Interviewer: The target is an OmpR/PhoB-type domain-containing protein from Thauera: MSFHLDLNTSTLSSSDGRNLKLPCEEALLLGQLARAPHTEFSSLALVAIVAPLGEDPELSRMHAHLYRLRQKLVALDRRMVIAPGQRLTYFYAGPAIHVTASCVGT

The starting binder is a nanobody: QVQLQESGGGLEQPGGSLRLSCATSGVILDDYVMGWYRQAPGKQRELVATFIEEGITAYADFVEGRFTISRDNAKNTVYLQMNGLRPEDTAVYYCHAVDNDLLRIFRDEYWGQGTQVTVSS

A model of the two together, with the target as the first chain:
């Protein structure tokens, strides 16, 4: 089973033909986490990723994005997990996700 | 009151094995992500292994299949089975627990006191 995240369309797809359209914030968070699996990212770093979307970047809103993303991933494949680490960090654990970056300013 | 107590460290030869134990109290293990971290002198503490839930574990790349994290809820204990030990595995190993509820703004986390693992060269 292989997985692909297209940040241009905010779409997470699996090789068995399933597609999941993600809100932009969830796609950006997953894109960061999945590019470095098992790497702990601070809450401040993750808040900064979603802040450019014009939302008021509060810690609770970022956690709500992670919670909703986690539920969608587990429904797609039980092994796809976003887990907390030390000192309010988070990391992706699970099958590799191939991330296609936006062509603008990346 | 949450307490984590590591044991099972010691001196070992390269290629040897050790089993670390983390006895827990004051936690329901199913509610926590359990982990082992290590810190060698002059280095930052680094993640070694994580038990997220039954059947879902993660390991740092340097583990290279040599270590296995496991959990025994009946004994309130988390283990790290360490095989194929190398001198670079020498460090203090810490048990870590963090609440798995992502909706919390701030999350309780707990550390043990550490157990020394020394692998001679």
């Amino acid at each position: 089973m292989s997985f692909h995240l297209d940040l241009n369309t905010s779409t997470l797809s699996s090789s068995d033909g399933r597609n999941l359209k993600l809100p932009c914030e969830e796609a950006l968070l997953l894109g960061q986490l999945a590019r470095a699996p098992h790497t702990e990212f601070s809450s401040l770093a993750l808040v900064a990723i979603v802040a450019p979307l014009g939302e008021d970047p509060e810690l609770s809103r970022m956690h709500a994005h992670l919670y909703r993303l986690r539920q969608k991933l587990v429904a797609l494949d039980r092994r796809m997990v976003i887990a907390p680490g030390q000192r309010l960090t988070y990391f992706y654990a699970g099958p590799a996700i191939h991330v296609t970056a936006s062509c603008v300013g990346t | 009151q949450v307490q984590l107590q590591e044991s099972g460290g010691g001196l070992e030869q390269p290629g040897g094995s050790l089993r670390l134990s983390c006895a827990t109290s004051g936690v329901i293990l199913d509610d926590y992500v359990m982990g082992w971290y290590r810190q060698a002198p002059g280095k930052q503490r680094e993640l070694v292994a994580t038990f997220i839930e039954e059947g879902i574990t993660a390991y740092a790349d340097f583990v290279e299949g040599r270590f296995t994290i496991s959990r025994d809820n009946a004994k309130n204990t988390v283990y790290l089975q360490m095989n194929g030990l190398r001198p670079e595995d020498t460090a203090v190993y810490y048990c870590h627990a963090v609440d798995n509820d992502l909706l919390r703004i701030f999350r309780d986390e707990y550390w043990g006191q550490g157990t020394q693992v020394t692998v001679s060269s």

Designer: Every structure and binding effect discussed here is predicted by computation rather than measured.

Interviewer: The first trial changes G to E at position 55, in CDR2, numbering sequentially along the chain. What happens?

Designer: Computed binding stays about level. G55 only grazes the target's R78, whereas E55 lies against it and forms a salt bridge. That pair may gain little over staying in water. The starting design remains the baseline.

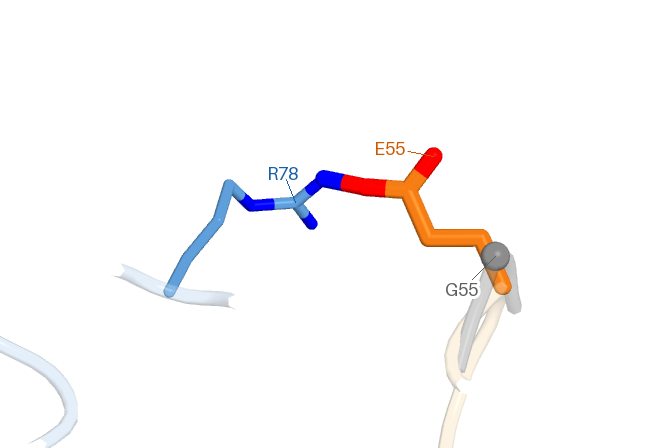
G to E at binder position 55 beside R78, with the old side chain gray, the new one orange and target residues blue. Only one of the repeated predictions is pictured each time, with dashes for its possible hydrogen bonds; some don't hold up in repeat predictions, and the text doesn't count them.

Interviewer: What about E to G at position 109, in CDR3?

Designer: It underperforms in silico. E109 rests against the target's Q86 and hydrogen-bonds to the backbone of R87. Glycine has no side chain to offer and makes the loop more flexible, but this variant's pose is too uncertain to say which matters.

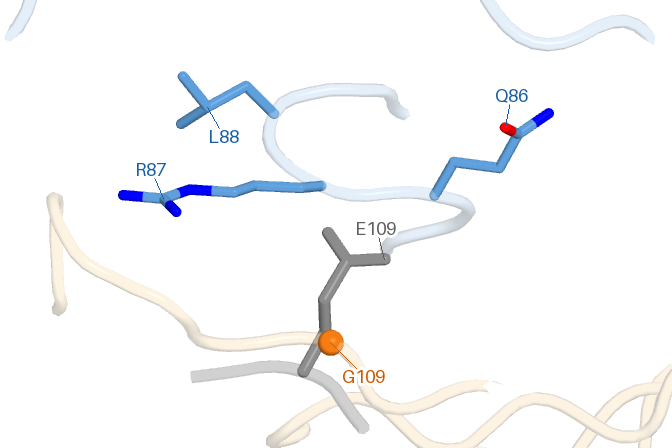
E to G at binder position 109, with target residues Q86, R87 and L88.

Interviewer: And F to L at position 106, also in CDR3?

Designer: That is predicted to be harmless, without helping. Neither side chain keeps a steady contact with the target, so the aromatic ring appears dispensable.

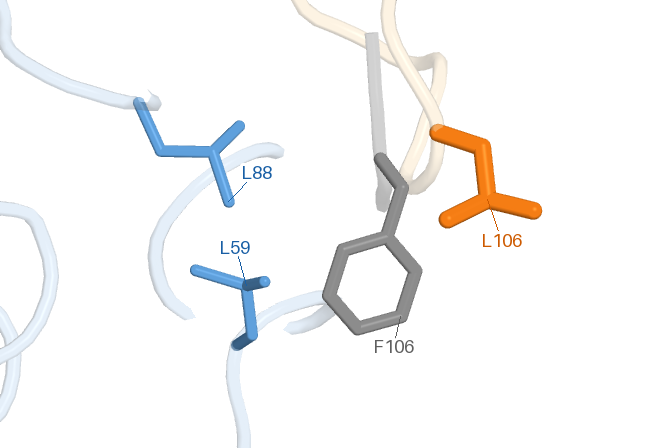
F to L at binder position 106, with target residues L59 and L88.

Interviewer: Next door, how does R to L at position 107 fare?

Designer: Predicted binding hardly moves. R107 touches the target's P84, L88 and Y90 and hydrogen-bonds to Y90, while leucine keeps only P84. The binder's L102 also loses P84, and its I52 gains the target's F91. The arginine's contacts look replaceable, though the baseline keeps it.

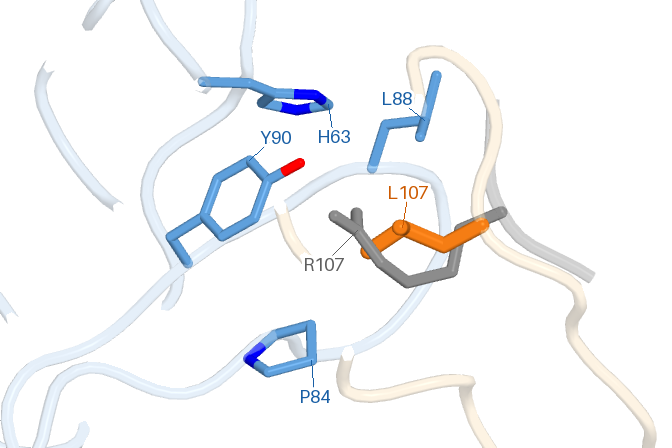
R to L at binder position 107, with target residues H63, P84, L88 and Y90.

Interviewer: What does E to Q at position 109 do?

Designer: It is predicted to weaken binding. Glutamine retains the hydrogen bond to the backbone of the target's R87 and lies against that residue, but gives up Q86. The binder's H96 loses Q86 too, and its L102 loses the target's Y67. Both glycine and glutamine remove a negative charge near R87, so I infer that the charge matters.

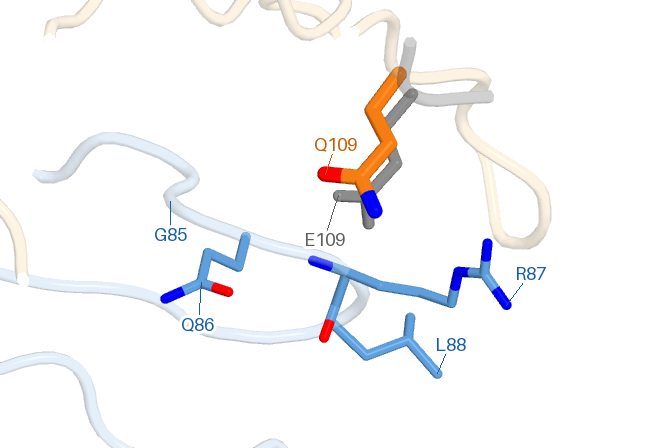
E to Q at binder position 109, with target residues G85, Q86, R87 and L88.

Interviewer: How about D to P at position 99, in CDR3?

Designer: This outperforms the baseline in silico and replaces it. Either residue just brushes the target's P84. Elsewhere, the binder's I105 gains contact with the target's H63, while its N100 loses a backbone hydrogen bond to the target's R70. Proline restricts the backbone and may favor a useful loop shape, but the contacts alone don't settle the cause.

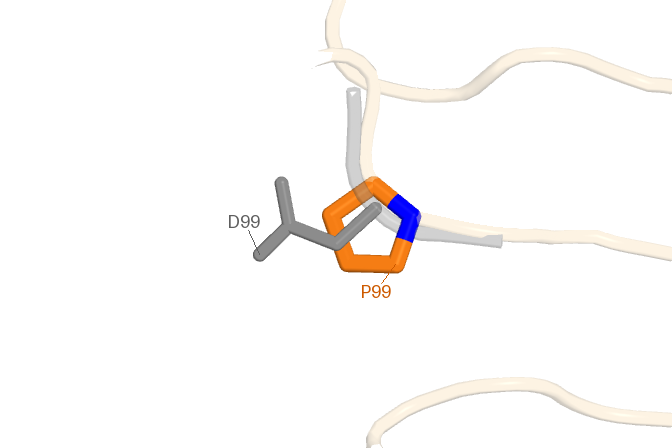
D to P at binder position 99, with no target residue near enough to draw.

Interviewer: With P99 in place, what comes of I to M at position 105?

Designer: It makes no real difference in silico. Both residues sit against L59, S60 and H63 on a target helix, although the binder's E109 loses its contact with the target's Q86. Either hydrophobic side chain seems to suit this patch, and isoleucine stays.

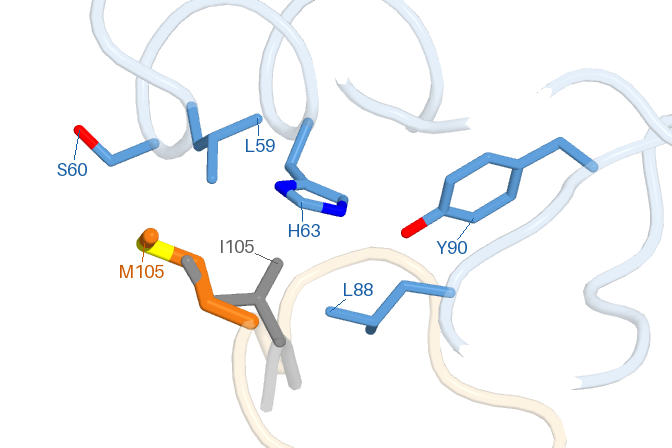
I to M at binder position 105, with target residues L59, S60, H63, L88 and Y90.

Interviewer: Over in CDR2, what about A to Y at position 58?

Designer: Computed binding goes down. Alanine touches just the target's H38. Tyrosine adds V81, A93 and G94, and hydrogen-bonds to the backbones of R79 and A93. However, the binder's framework residue Y37 loses its hydrogen bond to the backbone of the target's Q86. The bulk may shift the binder enough to outweigh the new contacts.

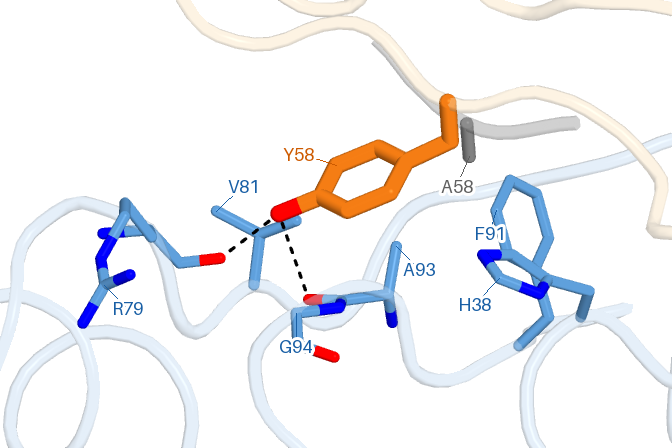
A to Y at binder position 58, with target residues H38, R79, V81, F91, A93 and G94.

Interviewer: And F to Y at position 106?

Designer: The change is predicted to be neutral. Like phenylalanine and leucine, tyrosine has no lasting contact with the target here, so its hydroxyl apparently finds no partner across the interface.

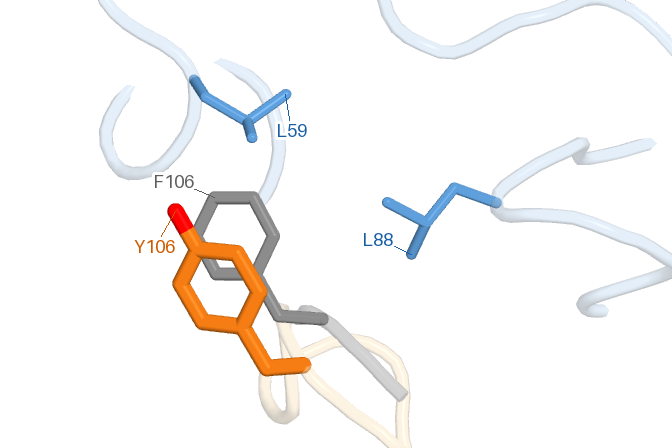
F to Y at binder position 106, with target residues L59 and L88.

Interviewer: What follows from V to W at position 98, in CDR3?

Designer: A far poorer predicted binder. V98 nestles against the target's P84, and with tryptophan no reliable pose emerges. The large ring probably cannot fit where the compact valine does.

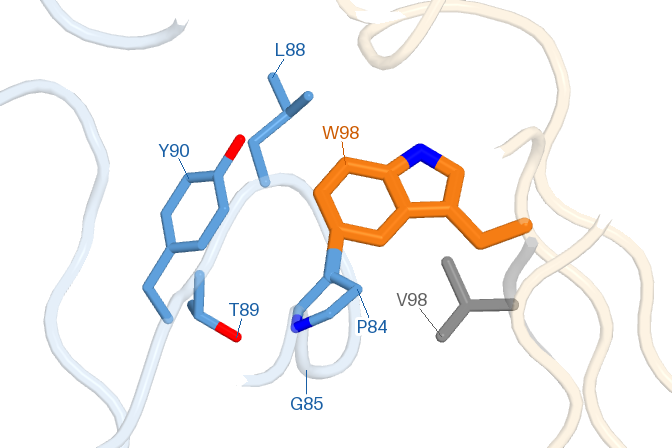
V to W at binder position 98, with target residues P84, G85, L88, T89 and Y90.

Interviewer: How does I to Y at position 56, in CDR2, compare with the baseline?

Designer: It is predicted to be harmful. I56 lies against the target's R78 and V81. Tyrosine keeps both, adds R79 and hydrogen-bonds to the backbone of R78, so the contacts don't explain the loss. Perhaps isoleucine's branched, nonpolar shape fits better.

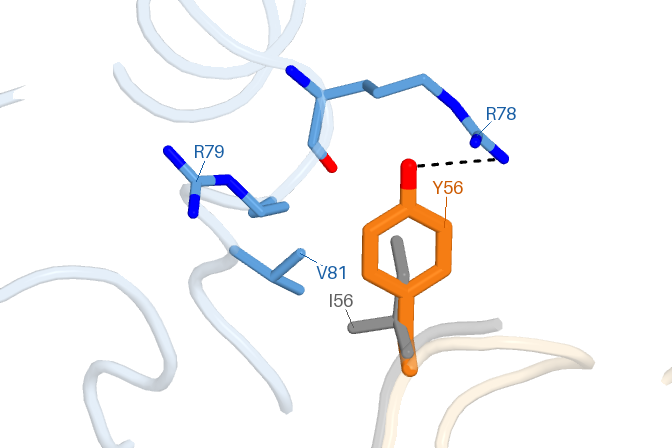
I to Y at binder position 56, with target residues R78, R79 and V81.

Interviewer: What about L to R at position 103, in CDR3?

Designer: Computed binding is essentially unchanged. Leucine touches the target's A64 and Y67, and arginine keeps only Y67. Its long carbon stem may stand in for leucine against the ring. The baseline retains leucine.

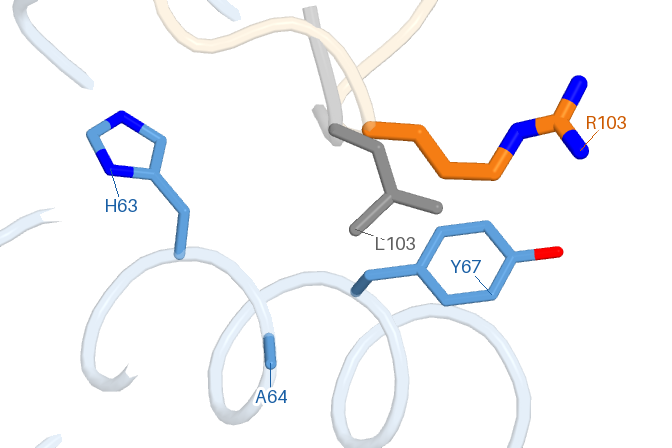
L to R at binder position 103, with target residues H63, A64 and Y67.

Interviewer: And A to L at position 58?

Designer: Computed binding goes down sharply. Leucine reaches beyond the target's H38 to F91 and A93, but the binder's Y37 again loses its hydrogen bond to the Q86 backbone. Both larger residues share that loss, suggesting this spot needs a small one. Size alone doesn't explain why leucine fares worse than tyrosine.

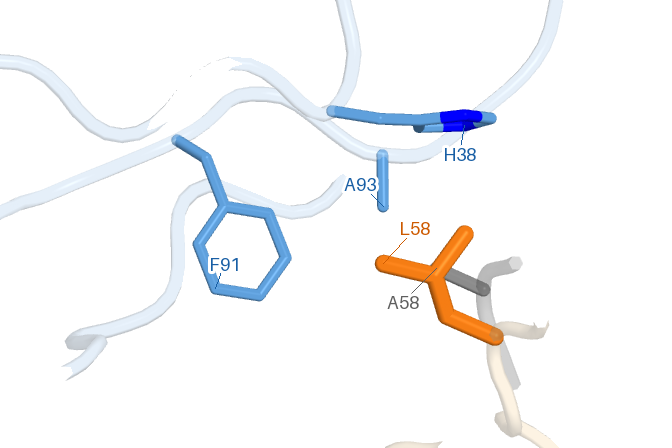
A to L at binder position 58, with target residues H38, F91 and A93.

Interviewer: How does T to N at position 50, in CDR2, turn out?

Designer: It performs about as well as the baseline in silico. Both small polar residues rest on the target's F91, so the swap seems to preserve the fit. Threonine stays.

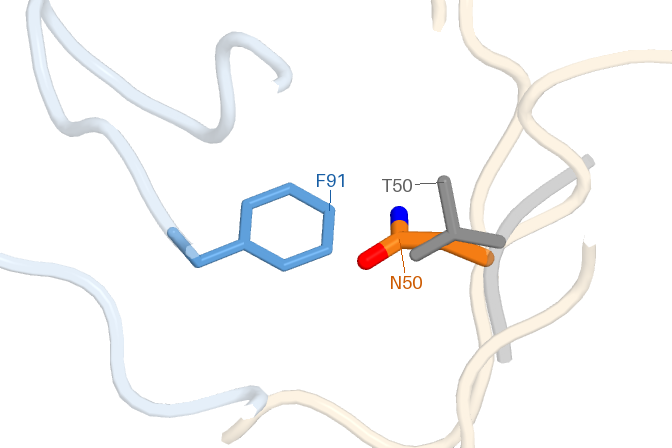
T to N at binder position 50, with target residue F91.

Interviewer: What does I to D at position 56 do?

Designer: It is predicted to weaken binding greatly. Isoleucine's packing against the target's R78 and V81 gives way to a pose too uncertain to interpret. A negative charge might seem to suit the arginine, but it is a poor partner for valine. Together with tyrosine, this suggests a preference for an aliphatic side chain.

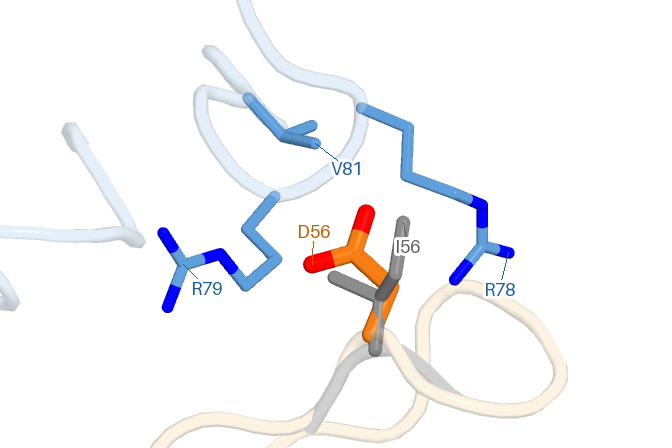
I to D at binder position 56, overlaid on the baseline's pose, with target residues R78, R79 and V81.

Interviewer: And Y to L at position 59, in the binder's CDR2?

Designer: That gives a better predicted binder, which becomes the baseline. The tyrosine scarcely reaches the target's H38, whereas the leucine hydrogen-bonds to it through its own backbone. The binder's L47 and T50 also come to rest against H38, with T50 adding a hydrogen bond. Leucine's side chain cannot make such bonds, so it probably helps indirectly, letting this stretch settle closer.

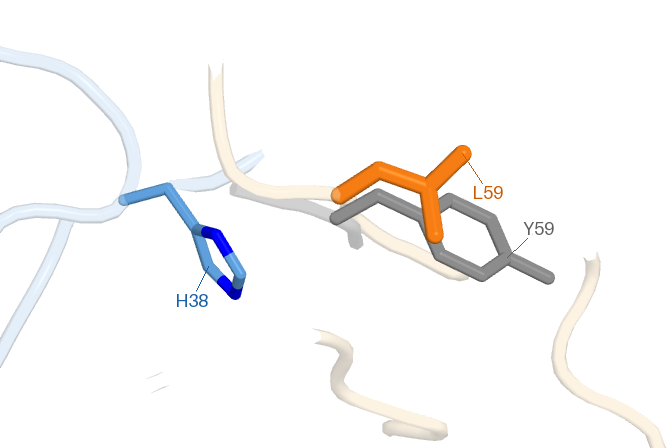
Y to L at binder position 59, with target residue H38.

Interviewer: Which design comes out best overall?

Designer: The one carrying D to P at position 99 and Y to L at position 59. It is a far better predicted binder than the start, though confidence in its modelled interface is moderate. Its sequence is: QVQLQESGGGLEQPGGSLRLSCATSGVILDDYVMGWYRQAPGKQRELVATFIEEGITALADFVEGRFTISRDNAKNTVYLQMNGLRPEDTAVYYCHAVPNDLLRIFRDEYWGQGTQVTVSS

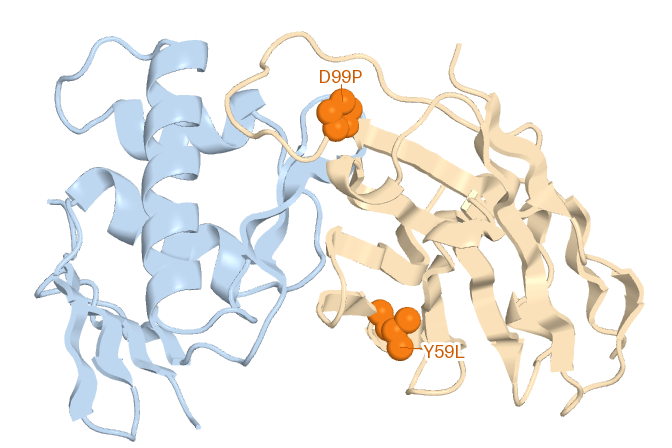
The final complex, with the target pale blue, the binder pale orange and the side chains that differ from the start as orange spheres.

Interviewer: So what does this target want from a binder?

Designer: The predictions favor a compact hydrophobic residue at binder position 98, against the target's P84, and an aliphatic one at 56, against R78 and V81. They favor a negative charge at 109, near Q86 and R87, and a small residue at 58, beside H38. Proline at 99 and leucine at 59 seem to help by positioning their neighbors.

The modelled interface also rests on binder residues never changed here. L102 lies among the target's L66, Y67, R70, P84 and Y90, and I52 covers V81, A83 and F91. Y37 hydrogen-bonds to E40 and the Q86 backbone, with H96 and W111 also against Q86. Binder positions 50, 55, 103, 105, 106 and 107 tolerate the alternatives tried, without predicted gain.

The predictions argue against bulk at 58 or 98, tyrosine or aspartate at 56, and removing the charge at 109. They favor preserving the overall fit over simply adding contacts.